Shaping a minibinder against a Novosphingobium transferase

A phenylalanine, set among leucines, valines and an isoleucine, marks a largely helical site on a hexapeptide repeat-containing transferase from Novosphingobium. The binder is a 78-residue miniprotein with three helices and an acidic tail. All structures and outcomes here are computed from modelled interfaces, not measured.

Target sequence: MIPPARTLKQILQRFVQTRVWKMDIAPTAWIATSALIDRTWPRGVHIGERCIIDHHAVILTHDMTRGLYLDTVIADDCTIGARAIIFPGVRIGHGSHVAPGAVVLRDVAPNSTVVGNPARLQDDMFDGSAT

Starting binder: QKYLEILEAFMKLLEKYLKETKNEKEKKIILALISFAKKYKKLFKSPKDDSSGEKFLDYFGEYVEKMMDKLDEDEEEQ

This is the structural model for those sequences.
């Protein structure tokens, strides 16, 4: 079921991604048409419900250096910022935010915000400061 | 055959969107995609292409992406 607000291009792209290339993408995910979702190993693509994959983001599933085909998982309620890169085999925990331009080499815990290249927790040392 | 199911689902999706859109460029692209899918649907009635199903899906995907690029000329690159 595709939300009414999507453009024709997004509708066509989603059809090809899920029905032709068999990527595992939840119906409620929003993916910018300019995002690069790795087609080398499309069965390794897993994108959860209500995710936003922003413009020019890159989701990879093939590790050319090691010759591995890996499962890259974006759990429910995640935001992958514009031009962010998610490396093959990375798992992004639910409710997490990957900042624009971040390069994520390692798994991200749920409900986290990561930034930079390589991506690191944005506010880890201050998350306990309730004041 | 599963490829026929993919083509049928594609045409149904396009026909629905064709009724909703007011954009004449989108209508033109949708009609071209429907015509393309109908042509391939007829080709799968012939047994000649049974061994090429996965290659068909690749070509189908590439054609759809090419038509999506025509939509980009008006929107995404600006």
């Amino acid at each position: 079921m595709i939300p009414p607000a999507r453009t024709l291009k997004q509708i066509l792209q989603r059809f090809v991604q899920t029905r032709v290339w068999k990527m595992d993408i939840a119906p409620t995910a929003w993916i910018a048409t300019s995002a690069l979702i790795d087609r080398t190993w499309p069965r390794g693509v897993h994108i959860g419900e209500r995710c936003i994959i922003d413009h020019h983001a890159v989701i990879l599933t093939h590790d050319m250096t090691r010759g591995l085909y890996l499962d890259t998982v974006i759990a429910d309620d995640c935001t992958i910022g514009a031009r962010a890169i998610i490396f093959p085999g990375v798992r992004i925990g639910h409710g997490s935010h990957v900042a624009p331009g971040a390069v994520v080499l390692r798994d991200v815990a749920p409900n986290s915000t990561v930034v930079g290249n390589p991506a690191r927790l944005q506010d880890d040392m201050f998350d306990g400061s309730a004041t | 055959q599963k490829y026929l199911e993919i083509l049928e689902a594609f045409m149904k999706l396009l026909e629905k969107y064709l009724k909703e859109t007011k954009n004449e460029k989108e209508k033109k692209i949708i009609l071209a995609l429907i015509s393309f899918a109908k042509k391939y649907k007829k080709l799968f009635k012939s047994p000649k292409d049974d061994s090429s199903g996965e290659k068909f899906l690749d070509y189908f995907g590439e054609y759809v992406e090419k038509m999506m690029d025509k939509l980009d000329e008006d929107e995404e690159e600006q």

Initially, the binder's first helix covers target Phe15 and Ile11, its second meets Leu8 and Leu12, and its third lies along Val16, Val20 and Trp21. Each step mutates the best design so far and is compared with it.

Owing to the first mutation, Glu76 to Tyr in the tail, the complex is predicted to be about as strong as before. Neither side chain touches the target steadily, and the starting design stays.

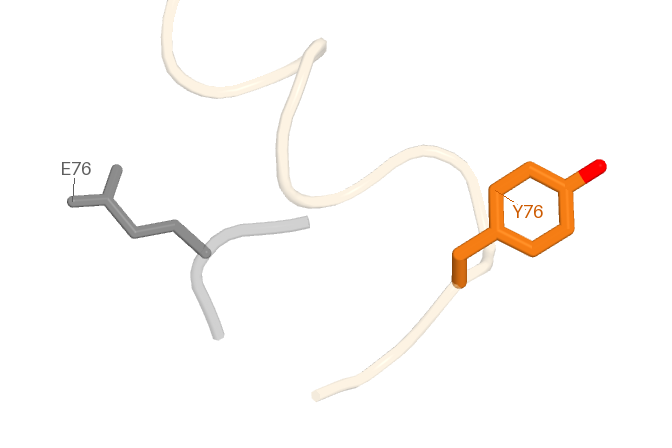
Glu76 to Tyr, with the old side chain gray, the new orange, and no target residue (otherwise blue) near enough to draw. In every panel, a dashed line is a polar contact in that particular model; the text goes by what most predictions agree on, which may be fewer bonds.

Under the Met68 to Ala variant, in the third helix, interaction is predicted to be favoured. Alanine gives up target Gln13 but keeps Lys9 and Leu12, while binder Val64 gains Leu12. The smaller side chain may let the helix settle closer. This becomes the best design so far.

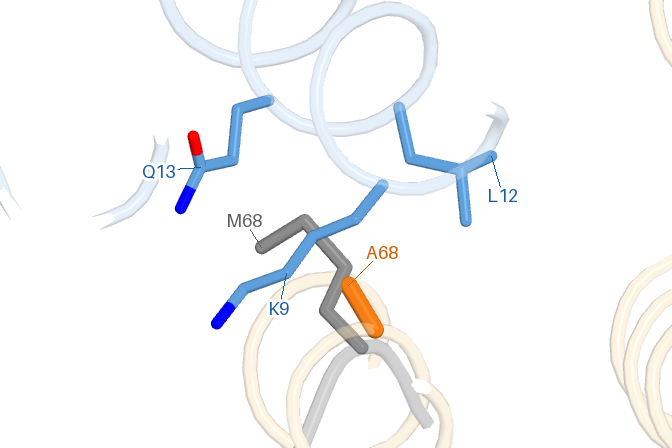
Met68 to Ala beside target Lys9, Leu12 and Gln13.

Scoring Leu14 to Phe, Leu57 to Ile, Glu62 to Lys and Glu65 to Gln together suggests essentially unchanged binding. Phe14 reaches target Leu8, Ile11, Leu12 and Phe15, and Gln65 hydrogen-bonds to Gln13. However, both glutamates' salt bridges to target Arg39 disappear, as does some neighbouring packing. Gains may offset losses, and the set is not kept.

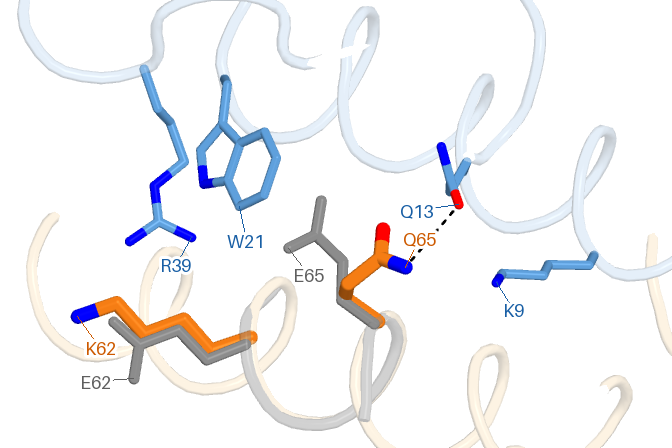
Glu65 to Gln and Glu62 to Lys with target Lys9, Gln13, Trp21 and Arg39.

Owing to Leu71 to Met, just beyond the third helix, the modelled complex weakens. Both residues rest on target Leu8 and Lys9, so the contacts do not explain the loss. Leucine, which stays, may simply have the better shape.

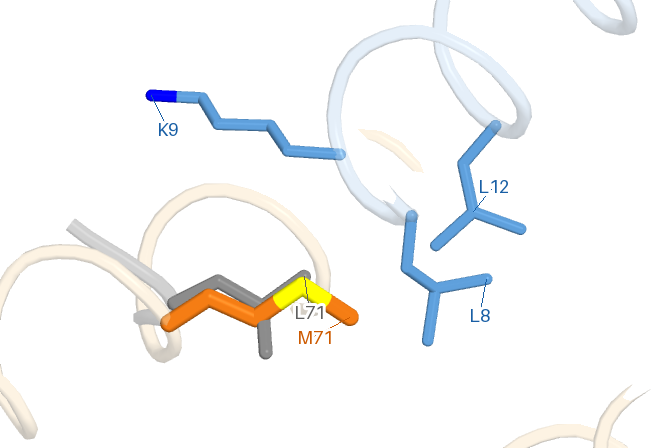
Leu71 to Met near target Leu8, Lys9 and Leu12.

Under the variant combining Ala9 to Val, Phe10 to Trp, Leu33 to Phe and Ala68 to Ile, interaction is predicted to be strongly disfavoured, and no reliable bound arrangement emerges. All four enlarge side chains that lay against target Leu12 or Phe15. Crowding is plausible, though no single mutation can be blamed. All are discarded.

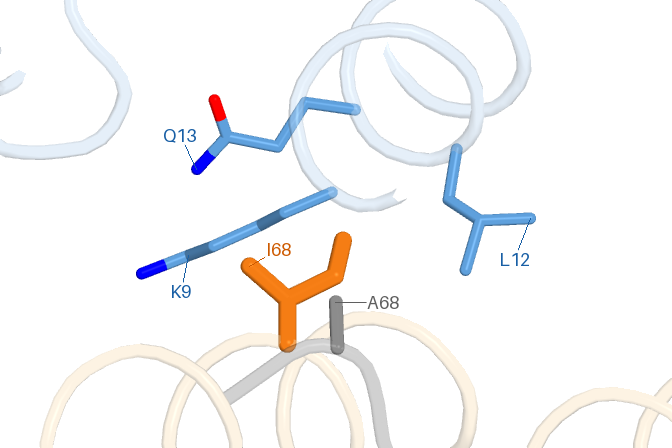
Ala68 to Ile with target Lys9, Leu12 and Gln13.

Scoring Leu33 to Thr, in the second helix, suggests much the same binding. The shorter, polar threonine loses target Leu12, and some packing on Phe15 and Val20 lapses, while binder Ile6 gains Arg19. Leu33 is retained, although its contact seems dispensable.

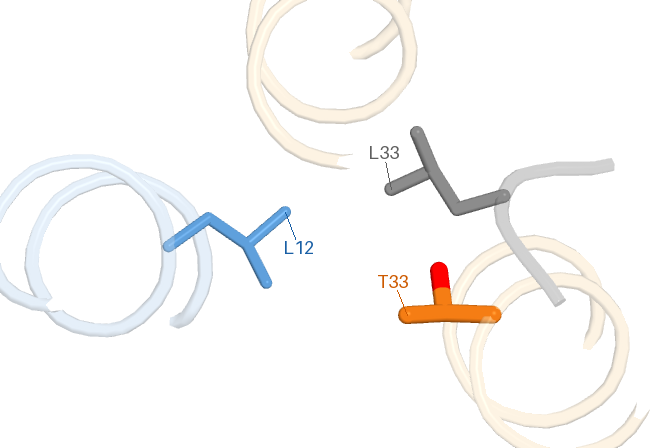
Leu33 to Thr beside target Leu12.

Owing to Phe10 to Tyr, Ile30 to Ala, Leu57 to Val and Leu71 to Ile, the predicted complex weakens sharply. Tyr10 keeps target Phe15 but loses Leu12, Ala30 only grazes Leu8, and Ile71 loses Lys9. Binder Ile29 picks up Leu8, but thinner hydrophobic packing overall probably accounts for the result. The set is dropped.

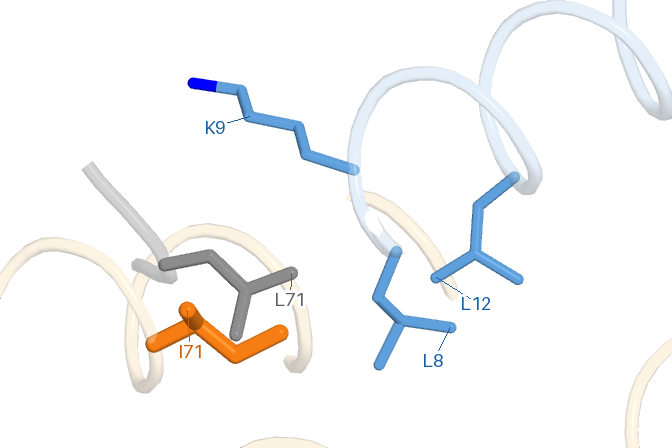
Leu71 to Ile among target Leu8, Lys9 and Leu12.

Under the variant with Tyr17 to Glu, Ile29 to Val, Glu65 to Met and Met67 to Glu, interaction is expected to be largely unaffected. Met65 trades the salt bridge to target Arg39 for packing on Gln13 and Val16, while Glu17 keeps Leu8 but loses Ile11. Positions 29 and 67 make no lasting contact. Nothing is carried forward.

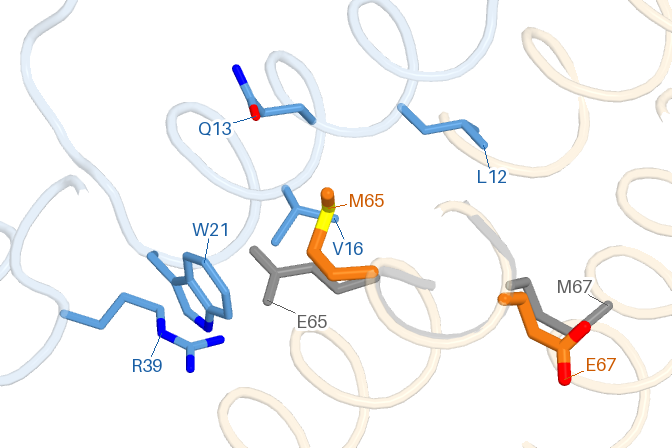
Glu65 to Met and Met67 to Glu with target Leu12, Gln13, Val16, Trp21 and Arg39.

Scoring Ile30 to Glu, in the second helix, suggests little change in binding. Glutamate still lies against target Leu8, perhaps using its methylene groups while its charge faces solvent. Isoleucine remains.

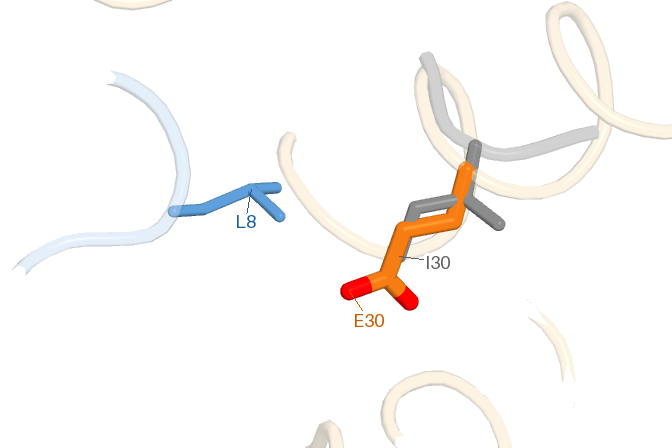
Ile30 to Glu next to target Leu8.

Owing to Asp72 to Pro, near the start of the tail, the complex is predicted to strengthen. Binder Asp72 and Asp69 lose their salt bridges to target Lys9, but the backbone of binder Leu71 now hydrogen-bonds to it. Binder Glu73 gains target Ser34, and Asp74 gains Trp30. Proline itself hardly meets the target, so its rigid ring probably helps by steering the tail. This is now the best design so far.

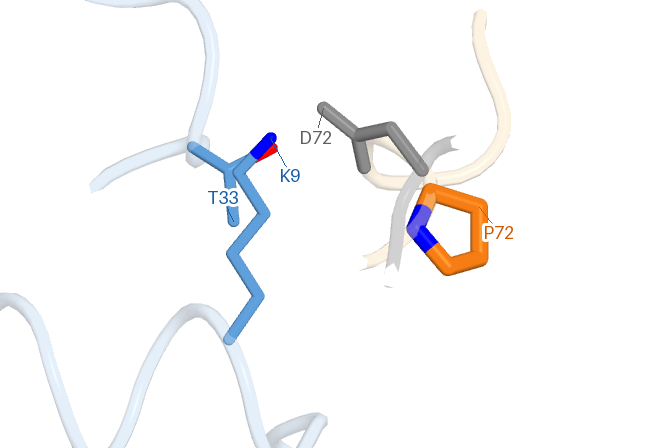
Asp72 to Pro near target Lys9 and Thr33.

Under the variant with Ile6 to Leu, Ala9 to Ser, Phe10 to Met and Glu75 to Ile, interaction is predicted to be disfavoured. Ser9 gains a hydrogen bond to target Arg19, but Met10 loses Leu12, position 75 loses its backbone hydrogen bond to His55, and binder Glu62 releases Arg39. The losses apparently outweigh the gain, and the set is rejected.

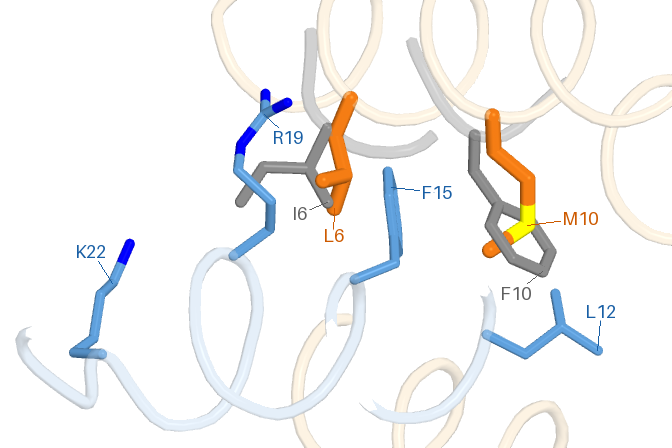
Ile6 to Leu and Phe10 to Met with target Leu12, Phe15, Arg19 and Lys22.

Scoring Glu73 to Asp, in the tail, suggests comparable binding. The shorter acid keeps the salt bridge to target Lys9 and the hydrogen bond to Thr33 but loses Ser34, so that extra reach appears optional. Glutamate stays.

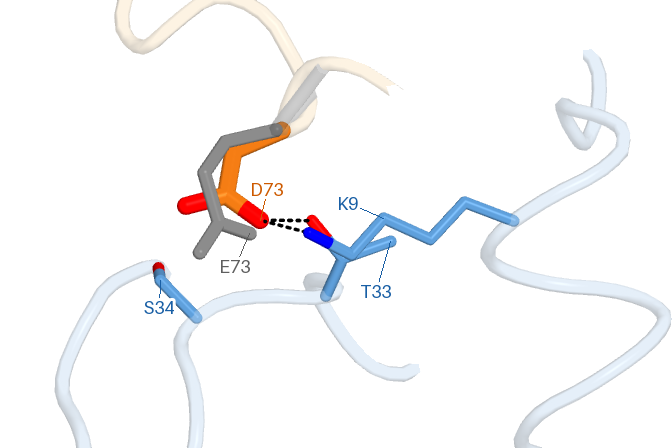
Glu73 to Asp with target Lys9, Thr33 and Ser34.

Owing to Leu13 to Phe, Ala68 to Ser, Pro72 to Tyr and Glu76 to Gln, the modelled complex weakens greatly. The first three keep their own contacts, but Gln76 loses target His55 and His56. The binder's Leu71 hydrogen bond and Glu62 salt bridge also vanish. A looser tail without proline is one possible cause, and none of the four is kept.

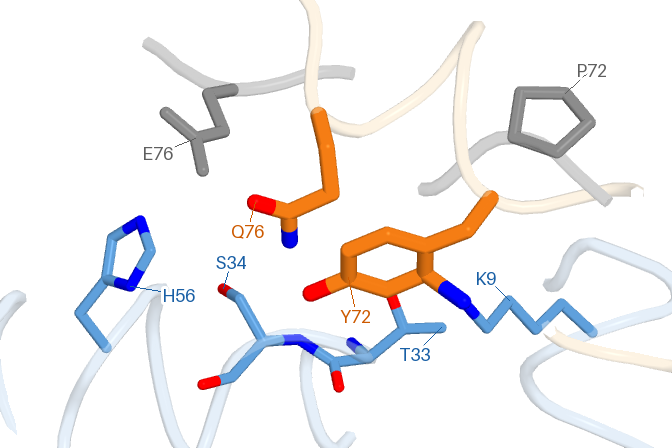
Glu76 to Gln and Pro72 to Tyr with target Lys9, Thr33, Ser34 and His56.

Under the variant with Ala9 to Glu, Phe10 to Val, Glu26 to Met and Leu71 to Ala, interaction is predicted to be heavily disfavoured, with no dependable pose. Shrinking Phe10 and Leu71 plausibly removes packing on target Leu12, Phe15 and Leu8, though the other mutations may contribute. The variant is abandoned.

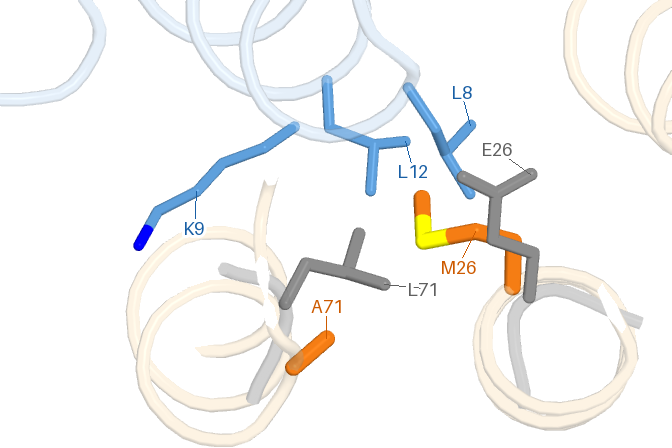
Leu71 to Ala and Glu26 to Met, laid onto the earlier pose, with target Leu8, Lys9 and Leu12.

Scoring Leu14 to Met, Asp58 to Gln, Glu65 to Met and Glu75 to Gly suggests better binding. Met14 settles on target Leu12, and Gln58 hydrogen-bonds to the backbone of Val20. Met65 gives up polar bonds to target Trp21 and Arg39 but packs on Gln13, Val16 and Trp21, while the tail loses some contact with His55. Fuller packing may outweigh these losses, but the credit belongs to the group, which gives the best design so far.

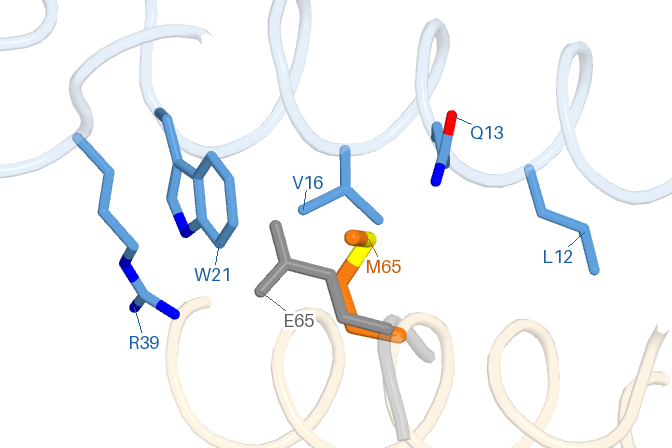
Glu65 to Met with target Leu12, Gln13, Val16, Trp21 and Arg39.

Owing to Glu5 to Lys, Glu26 to Val, Val64 to Ile and Met65 to Phe, the computed complex weakens markedly. Ile64 and Phe65 keep the same partners, but Val26 nearly leaves target Leu8, and Lys5 brings a like charge near Arg19. The tail loses hydrogen bonds to target Lys9 and Thr33, perhaps because added bulk shifts the third helix. These mutations are set aside.

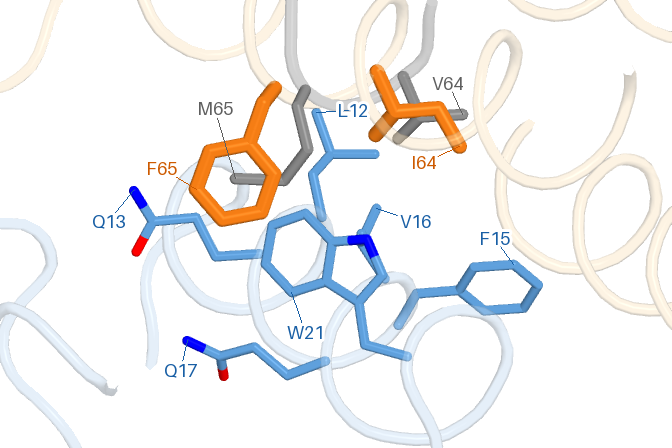
Met65 to Phe and Val64 to Ile with target Leu12, Gln13, Phe15, Val16, Gln17 and Trp21.

The best design overall carries Met14, Gln58, Met65, Ala68, Pro72 and Gly75. It has a confidently modelled interface and is predicted to bind far better than the start.

Final binder: QKYLEILEAFMKLMEKYLKETKNEKEKKIILALISFAKKYKKLFKSPKDDSSGEKFLQYFGEYVMKMADKLPEDGEEQ

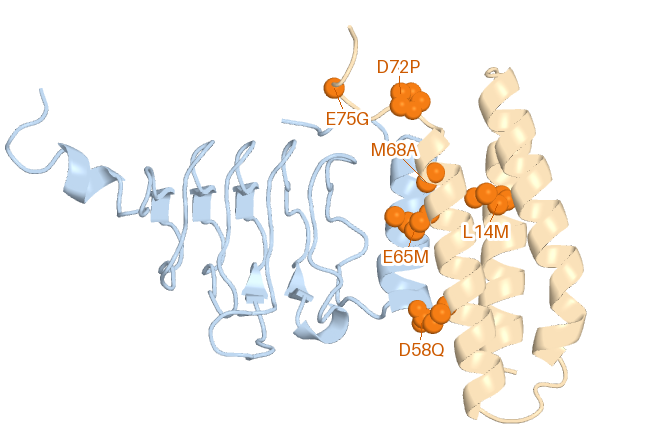
The final complex, with the target pale blue, the binder pale orange and the changed side chains as orange spheres.

The predictions favour close hydrophobic cover of this target's helical face. Binder Phe10 spans target Leu12 and Phe15, and every variant replacing it fares worse, though always alongside other mutations. Position 71 prefers leucine against target Leu8 and Lys9, and position 68 prefers alanine to methionine beside Leu12. Val64 and a flexible Met65 cover target Val16, with Gln58 bonding to the Val20 backbone and Glu62 pairing with Arg39.

In the tail, the predictions favour proline at 72, followed by acids that meet target Lys9 and Thr33. Positions 30 and 33 each tolerate a polar substitute. The changes to avoid are replacing Phe10 or Leu71 and enlarging several tightly packed side chains at once.